The target is the polar-differentiation response regulator DivK.

Target sequence: MPKVLLVEDNEMNRDMLSRRLKRKGFDILIAVDGGQGVEMAHAESPDLILMDMSLPVKDGWTATRELKADDATKHIPVIALTAHAMSGDREQALEAGCDDYDTKPIELPRLLSKIETLLS

Starting nanobody sequence: EVQLVESGGGLVQPGGSLTLSCAASGSDFIISTMAWYRQAPGKKRELVAGINFYHNKNYMDSVKGRFTISRDNAKNSVYLQMNSLRAEDTAVYYCAAHVMSIDAKHYWGQGTLVTVSS

In silico complex, binder last:
């Protein structure tokens, strides 16, 4: 059962997405801010990270750069979740070290396709 | 749209070497991960080696120390140096690329056959 770390501070968004992914056969770990996300990536060694970038205080870009700079975690695929597919989001995701990006509101079939590809 | 073109497959004796090459072409794309997979007759396709945009590499256990993956980001190309080849390395080798895109886009090449035989 693939282990996915979801980093998201909004309780409703966390609950909705985690329930949907669990129904698809994923083991879901939850972190509520970027710092906890980095800590849990080290402690739990997830197979993939969904990093919400929309956080106003601890930005997910910074957390991702930390993960990709550390030999223990840099191999873990990271998908950035952004508020809009705006000009510059792709480039910002690449610069942070993300393996892909997607937008909210989540279109689950599209997100699942990206997760499945990166886990293969 | 992205097209992947592989080259470098062929017949080689055990203990020999081959270099596989794969070039991606198209317009307005960014490739995060490039990889080599292989599939022998009657077996599942398996990941051989992968490399991300920042040159972080991973290998399946059976090829570690014998195979080296590398990429040239300016040419959108990935290479697999295969040394100390064994009969069990015989397979069709596939290049794959994951494109950073709002749509889920993952591309495969058509495959190149590697045969290791006396």

All structures and binding effects here are computed predictions, and none has been measured experimentally.

The first mutant pairs Met100→Phe with Ile102→Pro in the binder's CDR3. Met100 lies against target Arg90, Ala93, Leu94 and Cys98 through Asp100. Ile102 covers target Tyr101 through Thr103, and its backbone hydrogen-bonds to Arg110 and Lys114. With both mutations, affinity will probably decrease, so the start remains the incumbent. No reliable pose emerges. Both mutations disturb well-connected residues, and either could be responsible.

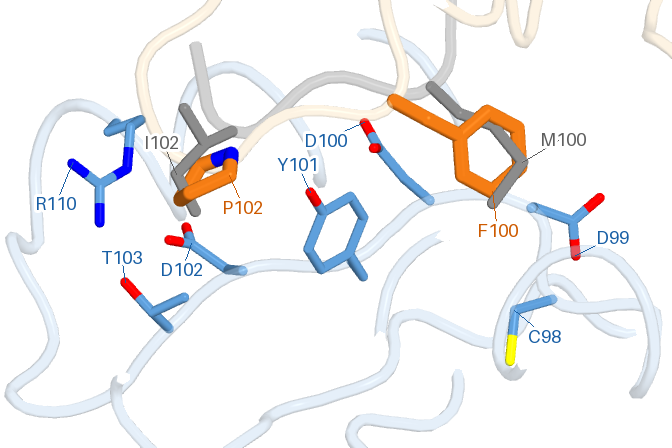
Met100→Phe and Ile102→Pro, with old side chains gray, new ones orange, and target Cys98 through Thr103 and Arg110 blue. The close-ups each come from a single predicted structure, whose polar contacts are dashed; the text goes by what most predictions agree on, which may be fewer bonds.

His55→Gly removes a CDR2 side chain that has no lasting contact with the target. Incorporating it is predicted to leave affinity about the same, and it is not kept. The mutant's pose is uncertain, but the result suggests that this histidine contributes little.

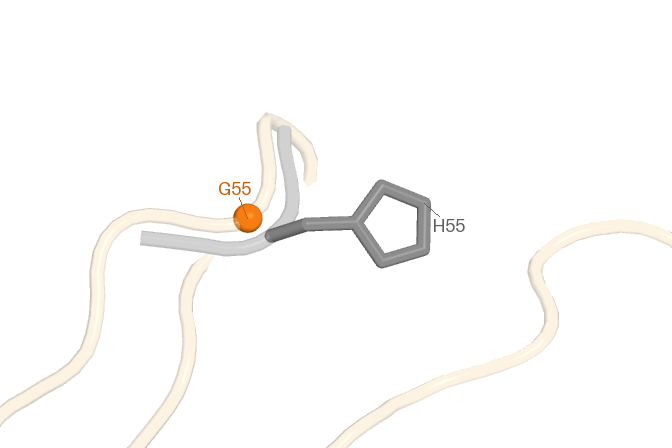
His55→Gly, with no target residue near enough to draw.

Met100→Trp alone replaces the methionine lying between target Leu94 and Asp100. Basically, it pushes predicted binding downward and is dropped. The complex cannot be placed with confidence. A rigid indole may fit poorly where a flexible methionine can follow the surface.

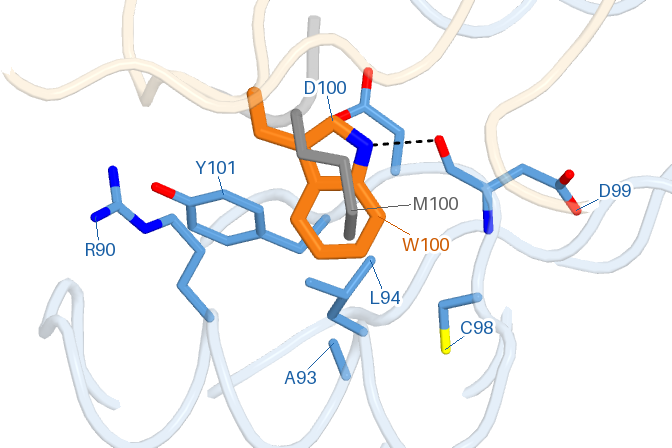
Met100→Trp among target Arg90, Ala93, Leu94 and Cys98 through Tyr101.

Asn56→Ser changes a CDR2 residue resting on target Lys74, while Met100→Glu replaces the same methionine. This mutant's affinity is estimated to be lower than that of the incumbent, which stays. There is no trustworthy pose. Glutamate would bring negative charge near target Asp99 and Asp100, a plausible penalty, though the serine's share is unknown.

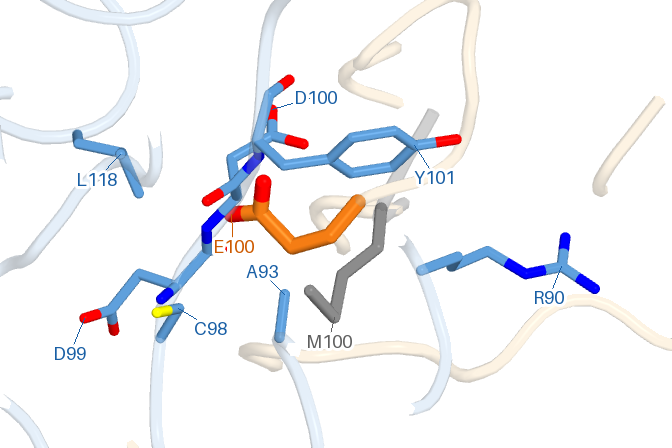
Met100→Glu laid onto the earlier design's pose, near target Arg90, Asp99 and Asp100.

Thr33→Arg lengthens a CDR1 residue that only grazes target Asp99. Against the incumbent, the prediction is far stronger binding, and this mutant takes over. Arg33 hydrogen-bonds to the backbone of target Ser120. Binder Tyr54 gains a bond to the backbone of target Cys98, while Met100 loses target Ala93. Arginine's reach probably helps, and its positive charge may suit the acidic surface around target Asp99, although no salt bridge appears.

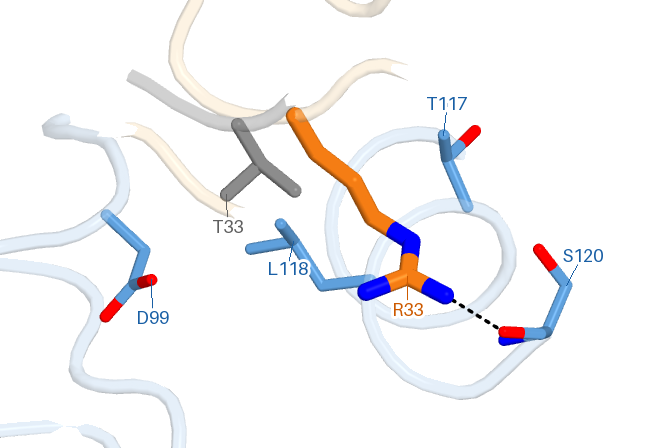
Thr33→Arg with target Asp99, Thr117, Leu118 and Ser120.

Tyr54→Ser and Asn56→Gly trim CDR2. Tyr54 leans on target Leu94 and Gly97 and hydrogen-bonds to the backbones of Leu94 and Cys98, while Asn56 bonds to the backbone of target Lys74. With this pair, affinity will probably increase, and both join Arg33 in the incumbent. Ser54 meets target Lys68, Gly56 skims target Lys74 and His75, and binder His98 loses target Lys114. The contacts do not explain the gain; perhaps a less bulky loop settles more easily.

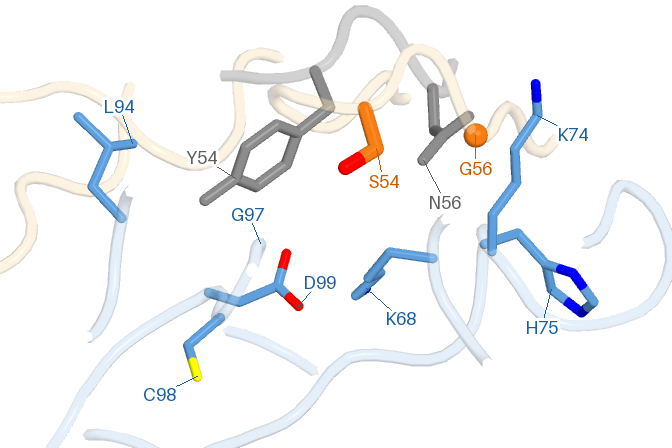
Tyr54→Ser and Asn56→Gly near target Lys68, Lys74, His75, Leu94 and Gly97.

Ser54→Gly and Gly56→Ser swap those two residues, the first touching target Lys68 and the second just reaching Lys74 and His75. Incorporating the swap is expected to reduce affinity, so it is set aside. The Gly54 backbone bonds to target Asp99, Ser56 rests on target His75, and binder Arg33 and Asn58 gain bonds to target Ser120. These added contacts leave the decline unexplained.

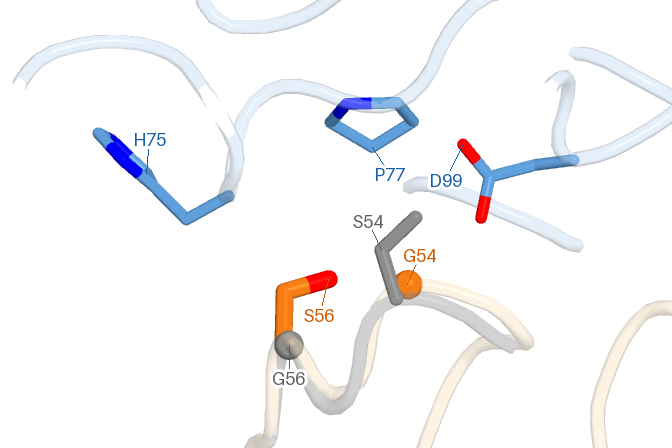
Ser54→Gly and Gly56→Ser near target His75, Pro77 and Asp99, with the old binder laid onto the new pose.

His98→Arg alters a CDR3 residue that hydrogen-bonds to target Asp100 and sits against Thr117 and Leu118. Predicted binding goes basically nowhere, and the incumbent keeps histidine. Arg98 bonds to target Thr117 instead, and binder Ala104 loses touch with target Lys114. The new polar contact may roughly offset what is lost.

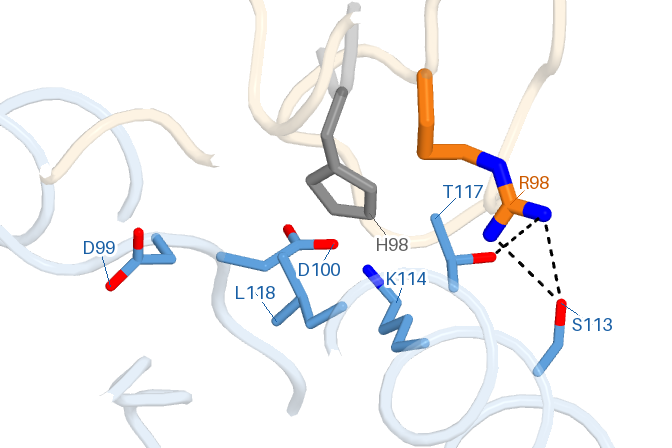
His98→Arg beside target Asp100, Lys114, Thr117 and Leu118.

His98→Trp and His106→Asn replace two CDR3 histidines that both touch target Thr117, the former also bonding to Asp100. The mutant's estimated affinity is below the incumbent's, and neither mutation is retained. Trp98 contacts target Thr117 and Leu118 and bonds to the Thr117 backbone, while Asn106 still meets that threonine. Losing target Asp100 could matter, but Arg98 gives up that contact at no evident cost, so indole bulk or the change at 106 may contribute.

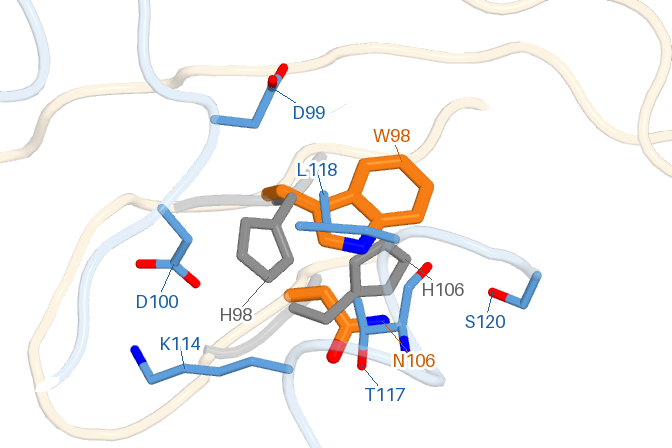
His98→Trp and His106→Asn with target Asp100, Lys114, Thr117 and Leu118.

Arg33→Ile comes with Met100→Phe. In the incumbent, Arg33 lies along target Leu118, and Met100 spans target Arg90, Ala93, Leu94 and Cys98 through Tyr101. This pair versus the incumbent: far weaker predicted binding, and it is discarded. Ile33 touches target Asp99 and Leu118, and Phe100 keeps methionine's partners. However, binder Asp28 loses its salt bridge to target Arg90, Ile30 leaves that arginine, and Phe53 leaves target Leu94. Removing the charge at 33 and wedging a ring against the target helix may both cost.

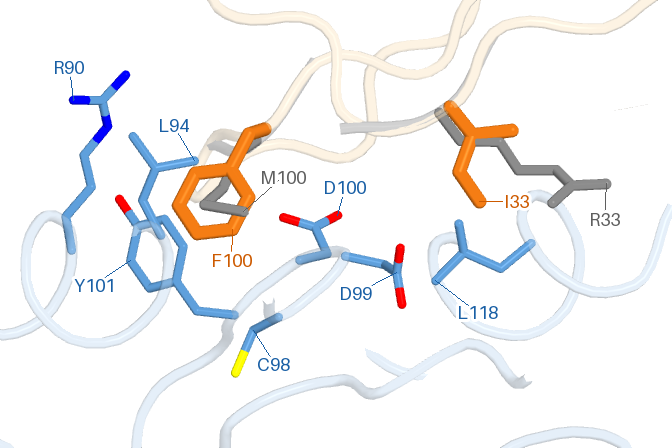
Met100→Phe and Arg33→Ile among target Arg90, Leu94, Asp99, Asp100 and Leu118.

Gly56→Ser alone adds a small side chain where CDR2 brushes target Lys74 and His75. In that event, affinity will probably stay put, and glycine is retained. Ser56 lightly meets target His75 and Pro77. Binder Arg33 gains a bond to target Ser120, while Ser54 loses target Lys68. Since serine is tolerated here, the earlier swap probably suffers from Gly54, alone or in combination.

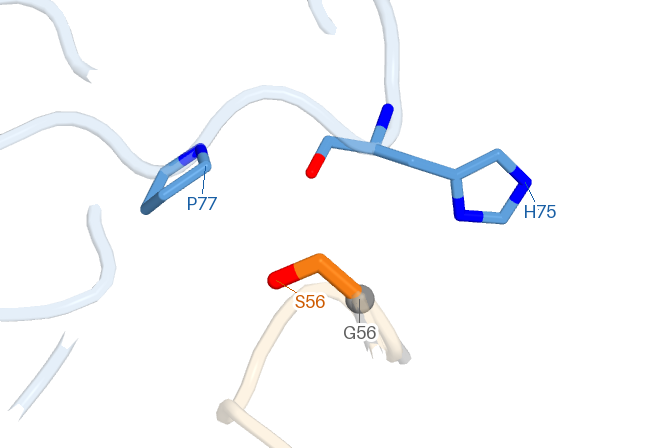
Gly56→Ser near target His75 and Pro77, with the old binder laid onto the new pose.

Asn52→Trp and Ile102→Tyr put aromatics into CDR2 and CDR3. Asn52 bonds to the backbone of target Lys74, and Ile102 covers the target strand at Tyr101 through Thr103. Incorporating both is predicted to reduce affinity, so the incumbent stands. Trp52 bonds to the backbone of target His75 and contacts Pro77, Asp99 and Leu118. Tyr102 bonds to target Asp89 and the backbones of His84 and Met86, but its own backbone lets go of target Lys114. The new contacts may not repay that loss and the cost of burying polar groups.

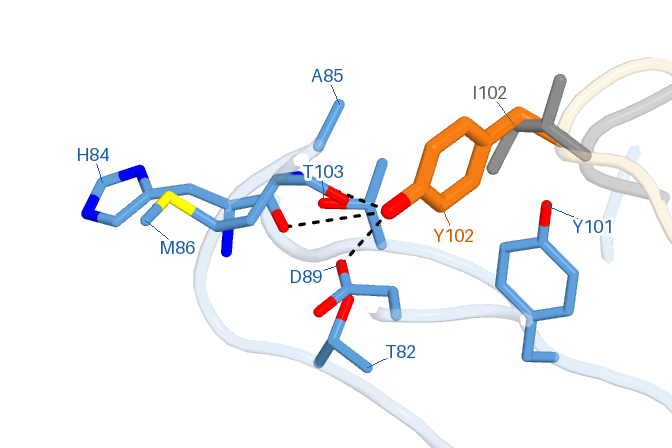
Ile102→Tyr with target His84, Ala85, Met86, Asp89, Tyr101 and Thr103.

His98→Arg and Met100→Phe together change two CDR3 residues that both contact target Asp100. In short, they push computed binding downward and are not adopted. Arg98 forms a salt bridge with target Asp100 but sits near the like charge of Lys114. Phe100 retains methionine's neighbours and adds a backbone bond to target Arg90, which binder Asp28 and Ile30 both release. As Arg98 alone is neutral, suspicion falls on phenylalanine or on the combination.

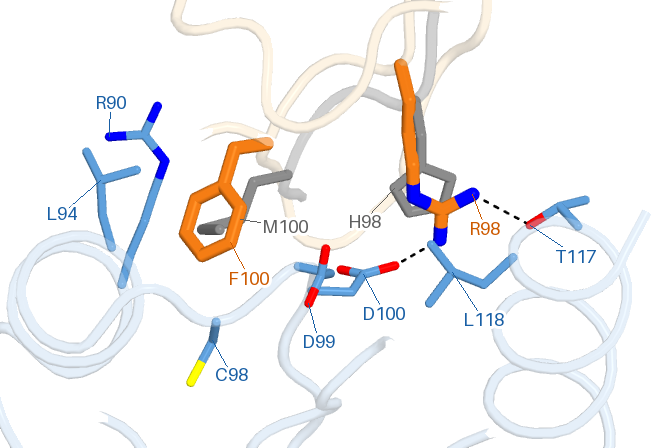
Met100→Phe and His98→Arg near target Arg90, Leu94, Asp100, Thr117 and Leu118.

Phe53→Tyr and Ser54→Ile modify CDR2 neighbours that touch target Leu94 and Lys68, respectively. This mutant's affinity is estimated to be far lower than the incumbent's, and it is rejected. Both contacts survive, Ile54 adds target Gly97, and binder Asn58 reaches target His75, but the Asp28 salt bridge to target Arg90 disappears. Extra bulk at either position might shift the binder enough to break it.

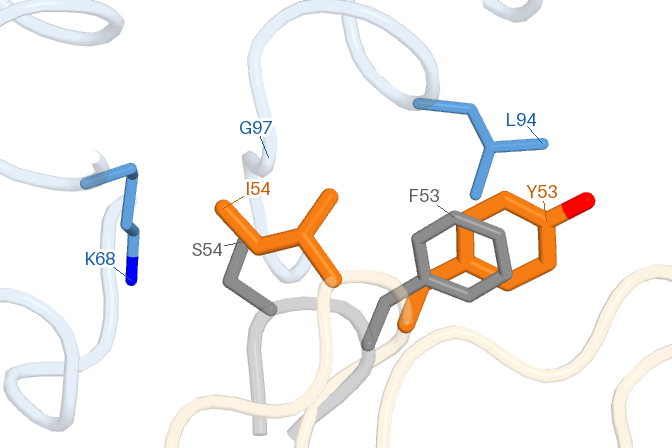
Ser54→Ile and Phe53→Tyr beside target Lys68, Leu94 and Gly97.

Asp28→Trp and Met100→Trp replace the CDR1 salt-bridge partner of target Arg90 and the methionine lying against that same arginine. Compared with the incumbent, modelled binding is far weaker, and neither goes forward. Trp28 finds no stable partner. Trp100 holds most of methionine's contacts but not target Arg90, which binder Ile30 also loses, and Ile102 parts from target Asp102. Abandoning Arg90 probably compounds the penalty already seen with Trp100 alone.

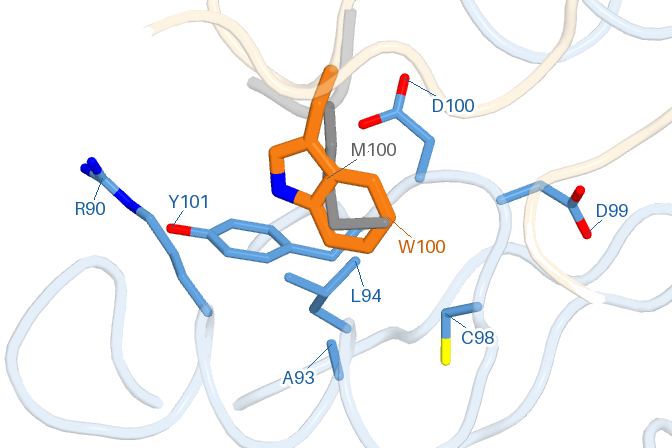
Met100→Trp with target Arg90, Ala93, Leu94 and Cys98 through Tyr101.

Ser101→Leu and Asp103→Gln flank binder Ile102. The Ser101 backbone bonds to target Asp100 and Lys114, while Asp103 hardly reaches that lysine. With these mutations, affinity will probably hold steady, leaving the incumbent in place. Leu101 keeps only the Lys114 bond, and Gln103 meets target Arg110. Binder Ile30 gains target Glu91, and Met100 gains a backbone bond to target Arg90, but Met100 and Ile102 each shed some packing. Gains and losses appear to cancel.

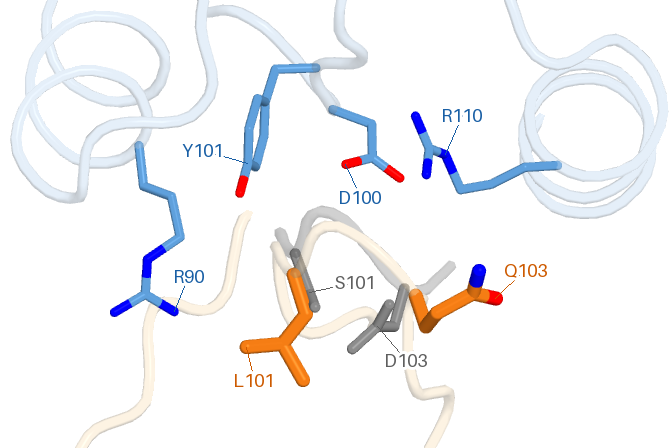
Ser101→Leu and Asp103→Gln near target Arg90, Asp100, Tyr101 and Arg110.

His98→Pro and Ile102→Pro replace the histidine bonded to target Asp100 and the isoleucine whose backbone holds target Arg110 and Lys114. Incorporating the prolines is expected to lower affinity, and they are dropped. Pro98 keeps only target Thr117, and Pro102 makes just glancing contacts, although binder Ile30 and Ser32 pick up target Glu91 and Cys98. Proline restricts the backbone and lacks an amide hydrogen, which probably suits this hydrogen-bonded loop poorly.

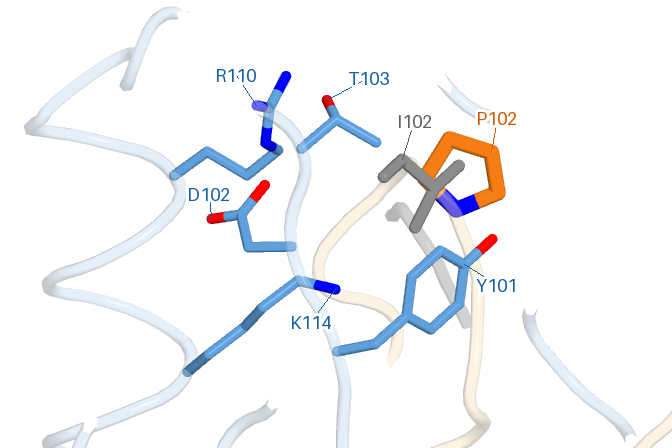
Ile102→Pro beside target Tyr101, Asp102, Thr103, Arg110 and Lys114.

Ser54→Arg and Gly56→Ala enlarge the CDR2 residues next to target Lys68, Lys74 and His75. Basically, they drive predicted binding sharply downward, so the incumbent remains. Arg54 bonds to the backbone of target Glu95, and Ala56 rests against target Lys74. A long cation near those lysines may bring both repulsion and crowding, though alanine's effect is not isolated.

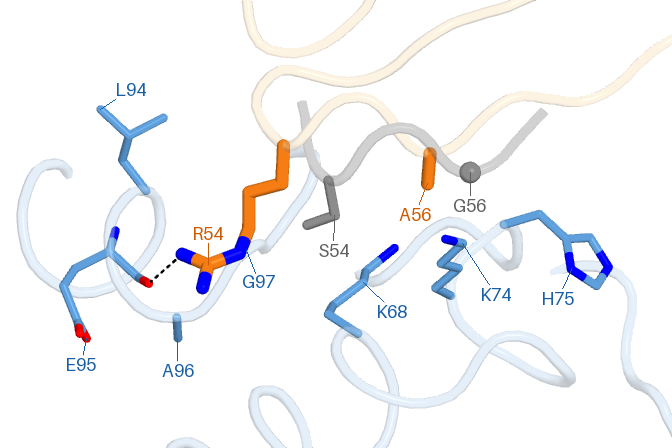
Ser54→Arg and Gly56→Ala with target Lys68, Lys74, His75 and Leu94 through Gly97.

His55→Gly is combined with Ser101→Gly. His55 now just brushes target Lys74, and Ser101 bonds through its backbone to target Asp100 and Lys114. The mutant's affinity is estimated to be higher than the incumbent's, and both mutations are kept. The glycines preserve those contacts, while binder Met100 loses target Tyr101, so the contacts offer no explanation. Glycine may ease loop strain. His55→Gly alone is neutral in the starting design, but that different background prevents crediting Gly101 outright.

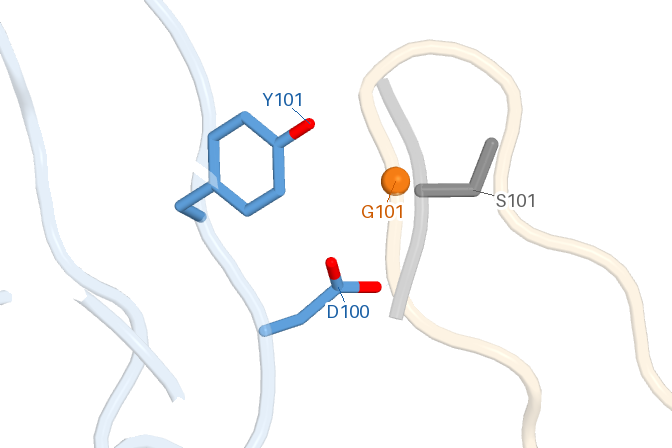
Ser101→Gly next to target Asp100 and Tyr101.

The best design overall carries Thr33→Arg, Tyr54→Ser, His55→Gly, Asn56→Gly and Ser101→Gly. It is predicted to bind far better than the start, and its interface is modelled with confidence.

Final sequence: EVQLVESGGGLVQPGGSLTLSCAASGSDFIISRMAWYRQAPGKKRELVAGINFSGGKNYMDSVKGRFTISRDNAKNSVYLQMNSLRAEDTAVYYCAAHVMGIDAKHYWGQGTLVTVSS

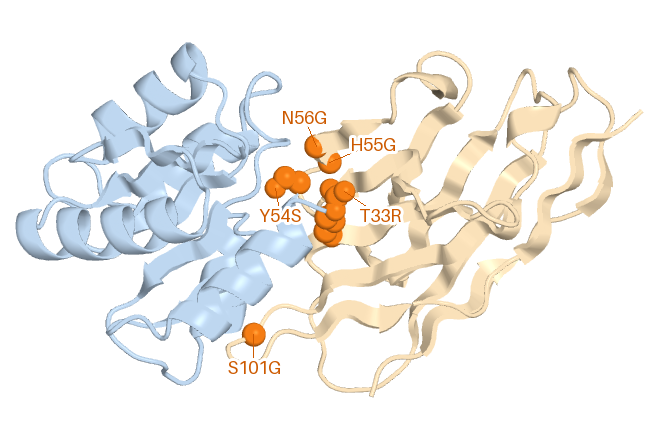
The whole final complex, with the target pale blue, the binder pale orange and side chains that differ from the start as orange spheres.

For DivK, the predictions favor a CDR3 with flexible, hydrophobic Met100 beside target Arg90, Asp99 and Asp100, and aliphatic Ile102 on the strand at target Tyr101. Position 98 suits a hydrogen-bonding residue, histidine or arginine. Position 101 binds through its backbone and needs no side chain. Binder Asp28, Ile30 and Phe53 hold the target helix at Arg90 and Leu94, and every mutant seen to lose the Asp28 salt bridge is predicted to bind more weakly.

Arginine at binder position 33 gives the one large predicted gain from a single mutation, although its contacts vary and none stands out in the final complex. In CDR2, the predictions favor small residues at 54 through 56, with serine at 54. They disfavor aromatics at 100, as well as the combinations that put glutamate at 100, proline in CDR3, isoleucine or arginine at 54, or large aromatics at 52, 98 or 102, even where these add contacts.